# Reshaping a minibinder against a thioredoxin domain

Our starting design is a helical minibinder of 81 residues, lying with its second and fourth helices against a thioredoxin domain-containing protein from Pseudomonadota.

The target: MQVTPLSEFDFHPRLANNHGVSLVLFSAPGCGSCRVWLRLLEAFSSPLLQHCHVVDVQTATAVAREYDVFHLPSLFLFVNGKFHAPLHAEATPALLADAIREALAQPAHEEP

The starting design: MFEYLDRLRESGEISEEAYNVLYNVGMISRKEVRRAGLSLEEVIEEAVRLLRERYDLSRMTPAEIFAEMMRIMEEAIRRLQ

The two are predicted to dock like this:
Amino acid sequence: MQVTPLSEFDFHPRLANNHGVSLVLFSAPGCGSCRVWLRLLEAFSSPLLQHCHVVDVQTATAVAREYDVFHLPSLFLFVNGKFHAPLHAEATPALLADAIREALAQPAHEEP
Amino acid sequence: MFEYLDRLRESGEISEEAYNVLYNVGMISRKEVRRAGLSLEEVIEEAVRLLRERYDLSRMTPAEIFAEMMRIMEEAIRRLQ
Repeated sequence: MQVTPLSEFDFHPRLANNHGVSLVLFSAPGCGSCRVWLRLLEAFSSPLLQHCHVVDVQTATAVAREYDVFHLPSLFLFVNGKFHAPLHAEATPALLADAIREALAQPAHEEP
Repeated sequence: MFEYLDRLRESGEISEEAYNVLYNVGMISRKEVRRAGLSLEEVIEEAVRLLRERYDLSRMTPAEIFAEMMRIMEEAIRRLQ
């Protein structure tokens, strides 16, 4: 999928305009596992996922703090612009797809 | 989501770009406003009025608007407590 950046200037209004399921990756330069995830997401495709974004925590510090991002990579699902769930998955297409499906089958979590 | 901001955008009093930055700051600040026991709508309205009294938004970059609005949100919370 195309992975488009979100900044601390447009994070919420961009997500609010997304229809369907959005996956957001919190990342930073020099994070090797973040690069693995970014490459996986660029090649990933699922009918369950309509939007994919990356946030650089070194420049979007207010947003990273807002979501209590203490570990990289961190992945979050949003549904129709609203926070849905954190994702905890190994970086393979099959396990990511399973994690998305399982998260969507549950009610939305409280925001961190 | 913010009635005051929506009205300013609809009337053309602020640009779409300014609206997006102000909306974003409001959402980022929502937990702090809630902890203060205040209405997010009221704090946003107070902060946007202060911002527009002090600055011409049409002459500012998104980064400048963001920085000033973040500071003014803190001030608006203090005024309304």

Helix 2 makes most of the contacts. Its N20, Y23, N24 and M27 gather around the target's H12 and P13, while I28, R30 and K31 reach toward the target's A62, V63, E66 and C-terminal tail. From helix 4, A63 and F66 rest on the target's F9.

Every structure and outcome here reflects how a prediction model sees the interface, and none comes from an experiment. Each step changes the binder and is compared with the incumbent, the best design so far.

## 1. V21->L, I28->E, R30->Q and A63->Q

We begin with V21 grazing the target's F9 and A63 packing on it. I28 lies against the target's A62 and V63, and R30 forms salt bridges with the target's E66 and E111.

The calculation strongly disfavors this variant, which has no reliable pose. Putting a charge on a nonpolar patch and removing salt bridges could both hurt, but their effects cannot be separated.

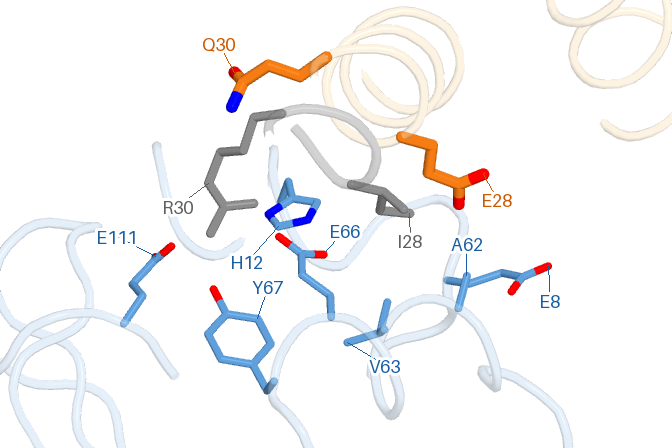
I28->E and R30->Q near the target's H12, A62, V63, E66 and E111, with old side chains gray, new ones orange and target residues blue. Dashes in these pictures mark polar contacts in a single prediction; some don't hold up in repeat predictions, and the text doesn't count them.

## 2. I28->L, R30->H and A63->T

These changes revisit I28 on the target's A62 and V63, R30 between the target's glutamates, and A63 on the target's F9.

We expect a much weaker binder, and the model cannot place it with confidence. Leucine stays nonpolar, but histidine is shorter than arginine and mostly neutral, so lost charge pairing is one possible cause.

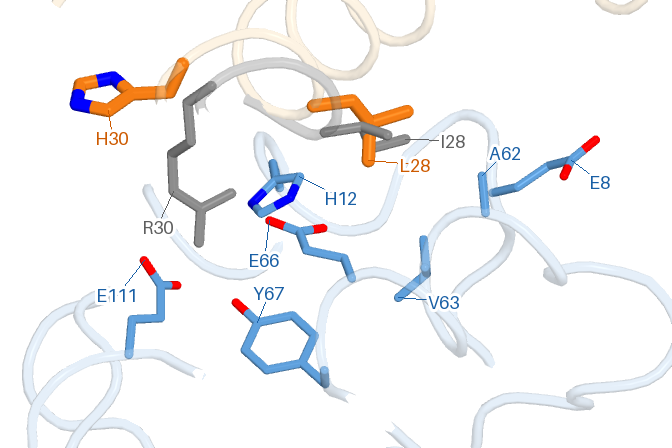
I28->L and R30->H beside the target's A62, V63, E66 and E111.

## 3. N24->H, R30->G, K31->L and F66->Y

N24 hydrogen bonds to the target's backbone at E8 and H12, and K31 does so at E66 and P112. R30 supplies the salt bridges, and the binder's F66 packs on the target's E8 and F9.

This set is heavily disfavored, with no dependable pose. Several polar anchors change at once, and glycine tends to loosen a helix, so no single change can be blamed.

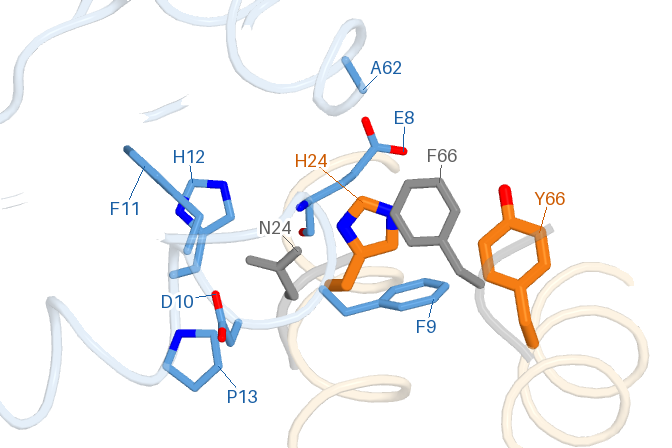
N24->H and F66->Y along the target's stretch from E8 to P13.

## 4. Y23->M, M27->A and K31->I

Y23 covers the target's H12 and P13, M27 also leans on that histidine, and K31 bonds to the target's backbone.

A far weaker binder is expected, and its placement is uncertain. Plausibly, the smaller side chains uncover the target's H12, while isoleucine cannot replace lysine's hydrogen bonds.

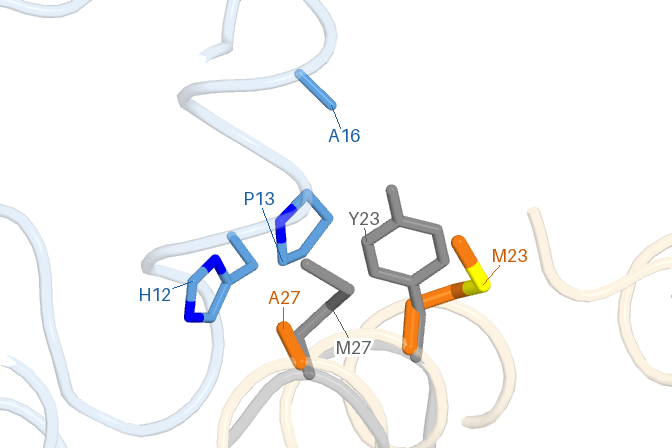
Y23->M and M27->A near the target's H12, P13 and A16, with the variant laid onto the earlier design's pose.

## 5. Y23->H, K31->L, P62->D and F66->M

Here Y23, on the target's H12 and P13, and the backbone-bonding K31 change along with helix 4. There, P62 brushes the target's F9 and F66 packs on the target's E8 and F9.

The calculation comes down hard against the combination and settles on no convincing pose. Lost aromatic surface, or a new charge beside the target's F9, might contribute.

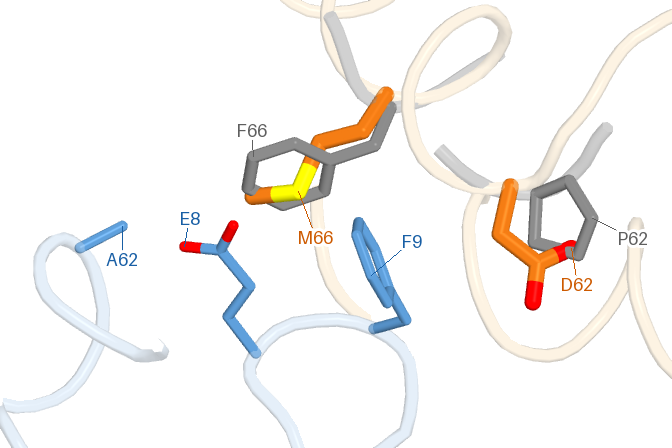
F66->M and P62->D beside the target's E8, F9 and A62.

## 6. Y23->H, R30->K, K31->R and A63->L

R30 and K31, which hold the target's E66 and tail, trade identities. Y23 on the target's H12 and P13 shrinks, and A63 on the target's F9 grows.

The result is expected to be a much weaker binder, again without a trustworthy pose. Keeping both positive charges is thus not enough in this combination. Their reach may matter, or leucine may crowd the target's F9.

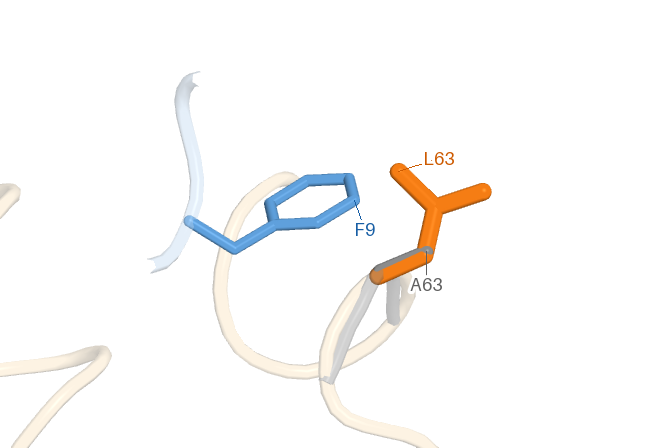
A63->L next to the target's F9, with the variant laid onto the earlier design's pose.

## 7. E53->A

E53 sits on helix 3 and has no steady contact with the target.

The calculation is indifferent, so the starting design remains the incumbent. Alanine makes no lasting contact either, and the charge here seems dispensable.

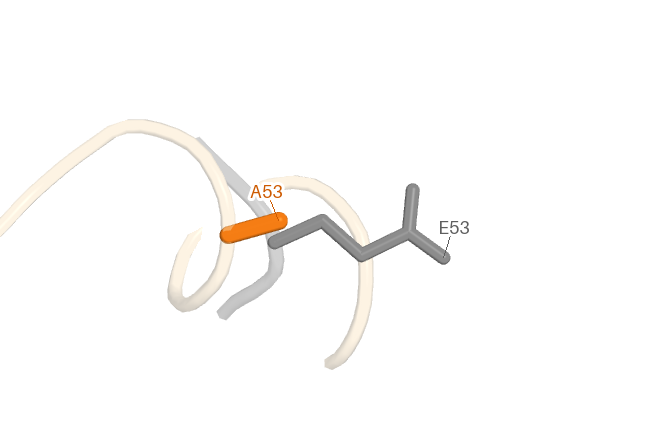
E53->A, with no target residue close enough to draw.

## 8. M27->R

M27, on helix 2, packs against the target's H12.

Arginine is disfavored, and we keep methionine. The new side chain still packs on H12 and adds a salt bridge to the target's E111, but the binder's N24 loses its packing on the target's D10. Perhaps the extra bridge disturbs the neighboring fit more than it repays.

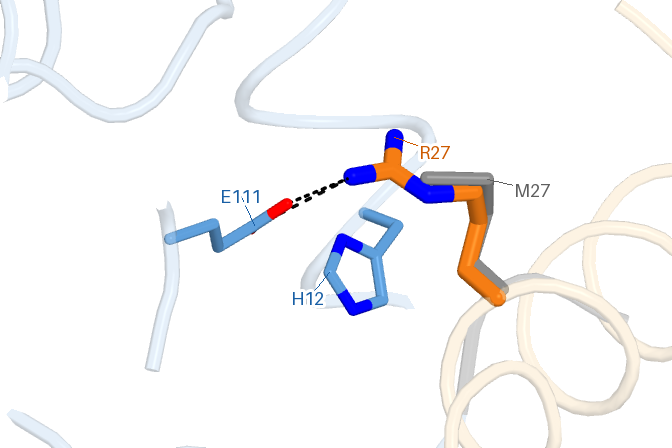
M27->R with the target's H12 and E111.

## 9. I44->V, E45->Q and I72->L

I44 and E45 belong to helix 3, and I72 to helix 4. None steadily touches the target.

This variant is expected to be a stronger binder, and it becomes the incumbent with all three changes. The new residues also stay off the target, so contacts do not explain the gain. The binder's own helices may pack better.

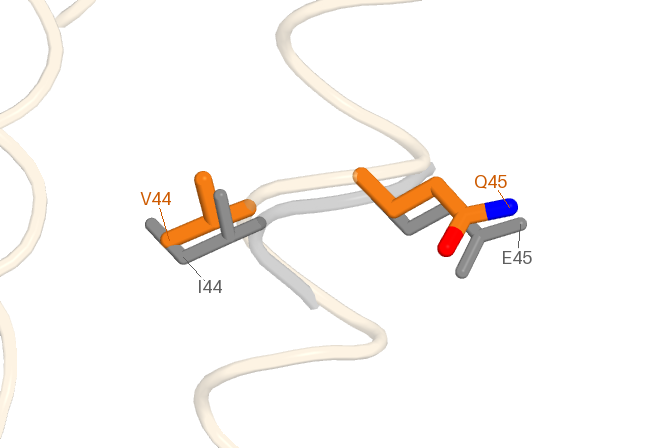
I44->V and E45->Q, with no target residue near enough to show.

## 10. F66->A

The binder's F66 rests its ring on the target's E8 and F9.

The calculation favors alanine, and we carry it forward. A66 gives up the target's E8 but keeps F9, and the binder's P62 now packs on F9 too. The smaller side chain may let helix 4 settle closer to that ring.

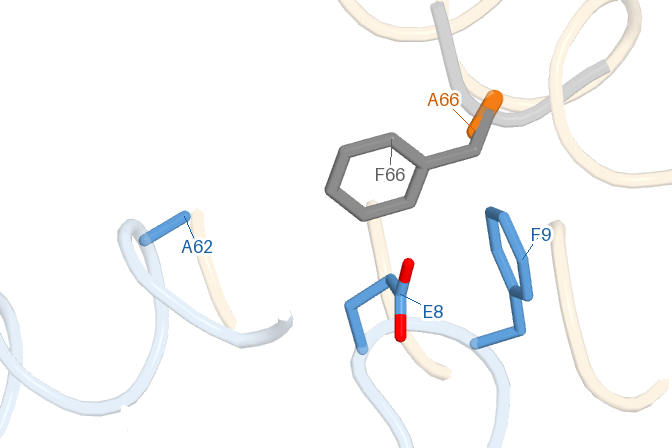
F66->A beside the target's E8, F9 and A62.

## 11. E10->A

The binder's E10 lies on helix 1, without regular target contact.

Predicted binding is about the same, and the incumbent stays. Alanine remains clear of the target. The binder's I28 slips off the target's A62, apparently at little cost.

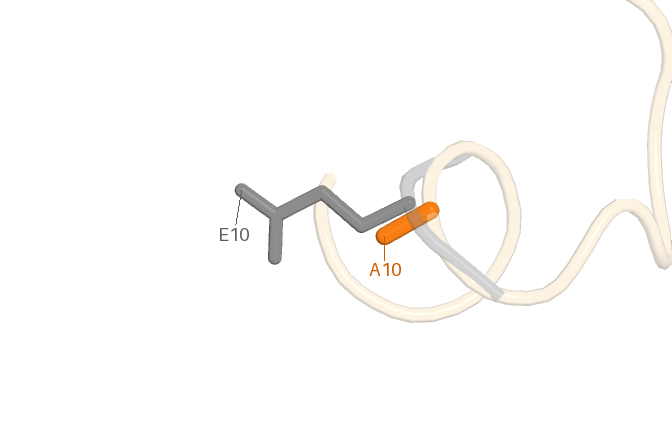
E10->A, with no target residue within drawing distance.

## 12. R49->Q

R49 is another helix 3 residue with no persistent target contact.

Neither favored nor disfavored, the change is set aside. Glutamine is equally detached, which suggests that the interface does not depend on this charge.

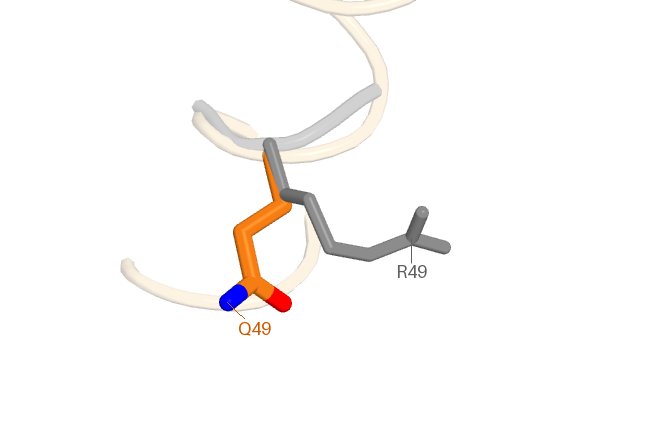
R49->Q, with no target residue close enough to appear.

## 13. I28->M

In the incumbent, I28 packs on the target's A62.

The calculation sees little difference, so isoleucine stays. Methionine only skims the target's H12, A62 and E66, and the binder's A63 loses the target's F9. A flexible nonpolar chain seems to be tolerated without adding anything.

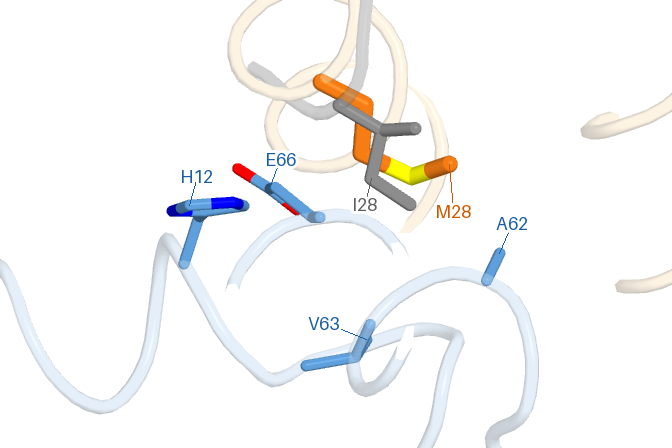
I28->M among the target's H12, A62, V63 and E66.

## 14. I28->F

The same isoleucine, resting on the target's A62, now becomes aromatic.

Expect a much weaker binder, so the incumbent holds. Phenylalanine packs on the target's H12, A62, V63 and E66, yet broader contact does not mean better fit. The binder's A63 loses the target's F9, but that also happened with methionine at no clear cost. More likely, the rigid ring is too bulky for this spot.

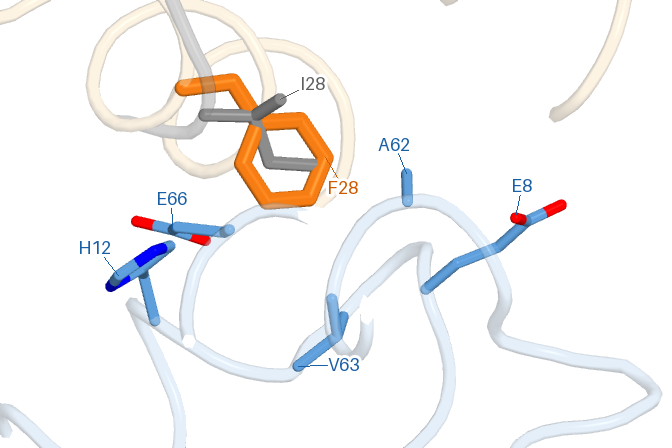
I28->F among the target's E8, H12, A62, V63 and E66.

## 15. M1->P, R49->Q, A66->F and E74->P

M1 at the binder's terminus, R49 on helix 3 and E74 on helix 4 have no steady target contacts. A66 packs on the target's F9.

Together these changes are favored, and all enter the new incumbent. The restored F66 packs on the target's E8 and F9, while the others remain off the interface. Since alanine was preferred in step 10, we cannot simply credit the ring. The prolines might reshape the scaffold to suit it, though proline usually strains a helix, and the contacts leave the cause open.

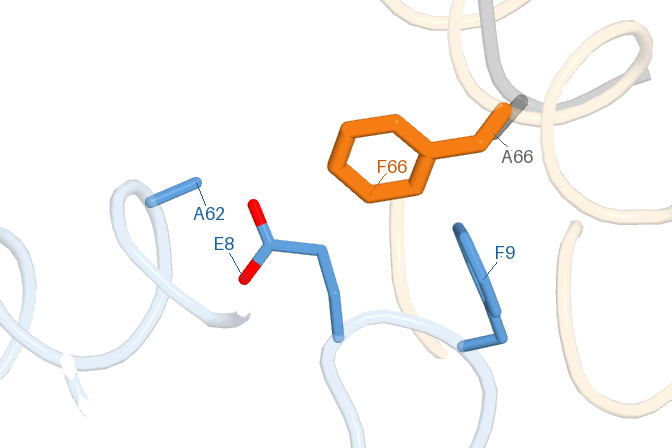
A66->F beside the target's E8, F9 and A62.

## 16. R30->Q

R30 pairs its positive charge with the target's E66 and E111.

With this change alone, the design is expected to be a far weaker binder, and arginine stays. Glutamine loses the salt bridges and only grazes the target's E111, probably because it is neutral and shorter. That loss may also have contributed in steps 1 to 3.

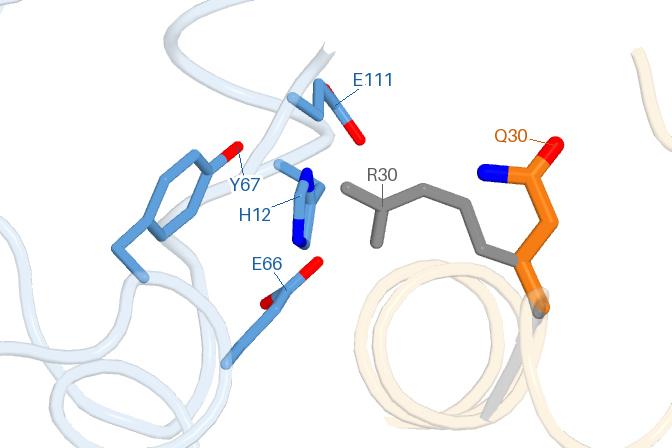
R30->Q near the target's H12, E66, Y67 and E111.

## What this target wants

The best design comes from step 15: PFEYLDRLRESGEISEEAYNVLYNVGMISRKEVRRAGLSLEEVVQEAVQLLRERYDLSRMTPAEIFAEMMRLMPEAIRRLQ

It has a confidently predicted interface and is expected to be a much stronger binder than the start. It carries M1->P, I44->V, E45->Q, R49->Q, I72->L and E74->P, none of which steadily touches the target. The original interface side chains appear to sit better: V21 now makes a backbone-to-backbone hydrogen bond with the target's F9, and N24 also bonds to the target's backbone at F11.

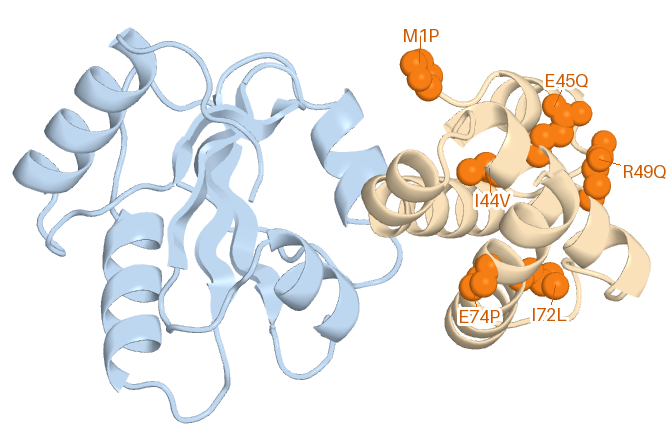
The final complex, with the target pale blue, the binder pale orange and side chains that differ from the start as orange spheres.

The predictions most clearly favor arginine at binder position 30, facing the target's E66 and E111. At 28 they favor a medium-sized nonpolar side chain against the target's A62, and at 27 they prefer methionine to arginine against the target's H12.

The favored designs also keep N24 and K31 as hydrogen bond partners for the target's backbone, N20 and Y23 on the target's P13, and compact P62 and A63 by the target's F9. None of these is changed alone, so their individual importance is less certain. Binder position 66 can meet F9 with alanine or phenylalanine, apparently depending on the surrounding scaffold.

The calculations argue against neutralizing position 30, putting a bulky ring at 28, or replacing several contact residues at once. They favor preserving this binding face and refining the scaffold behind it.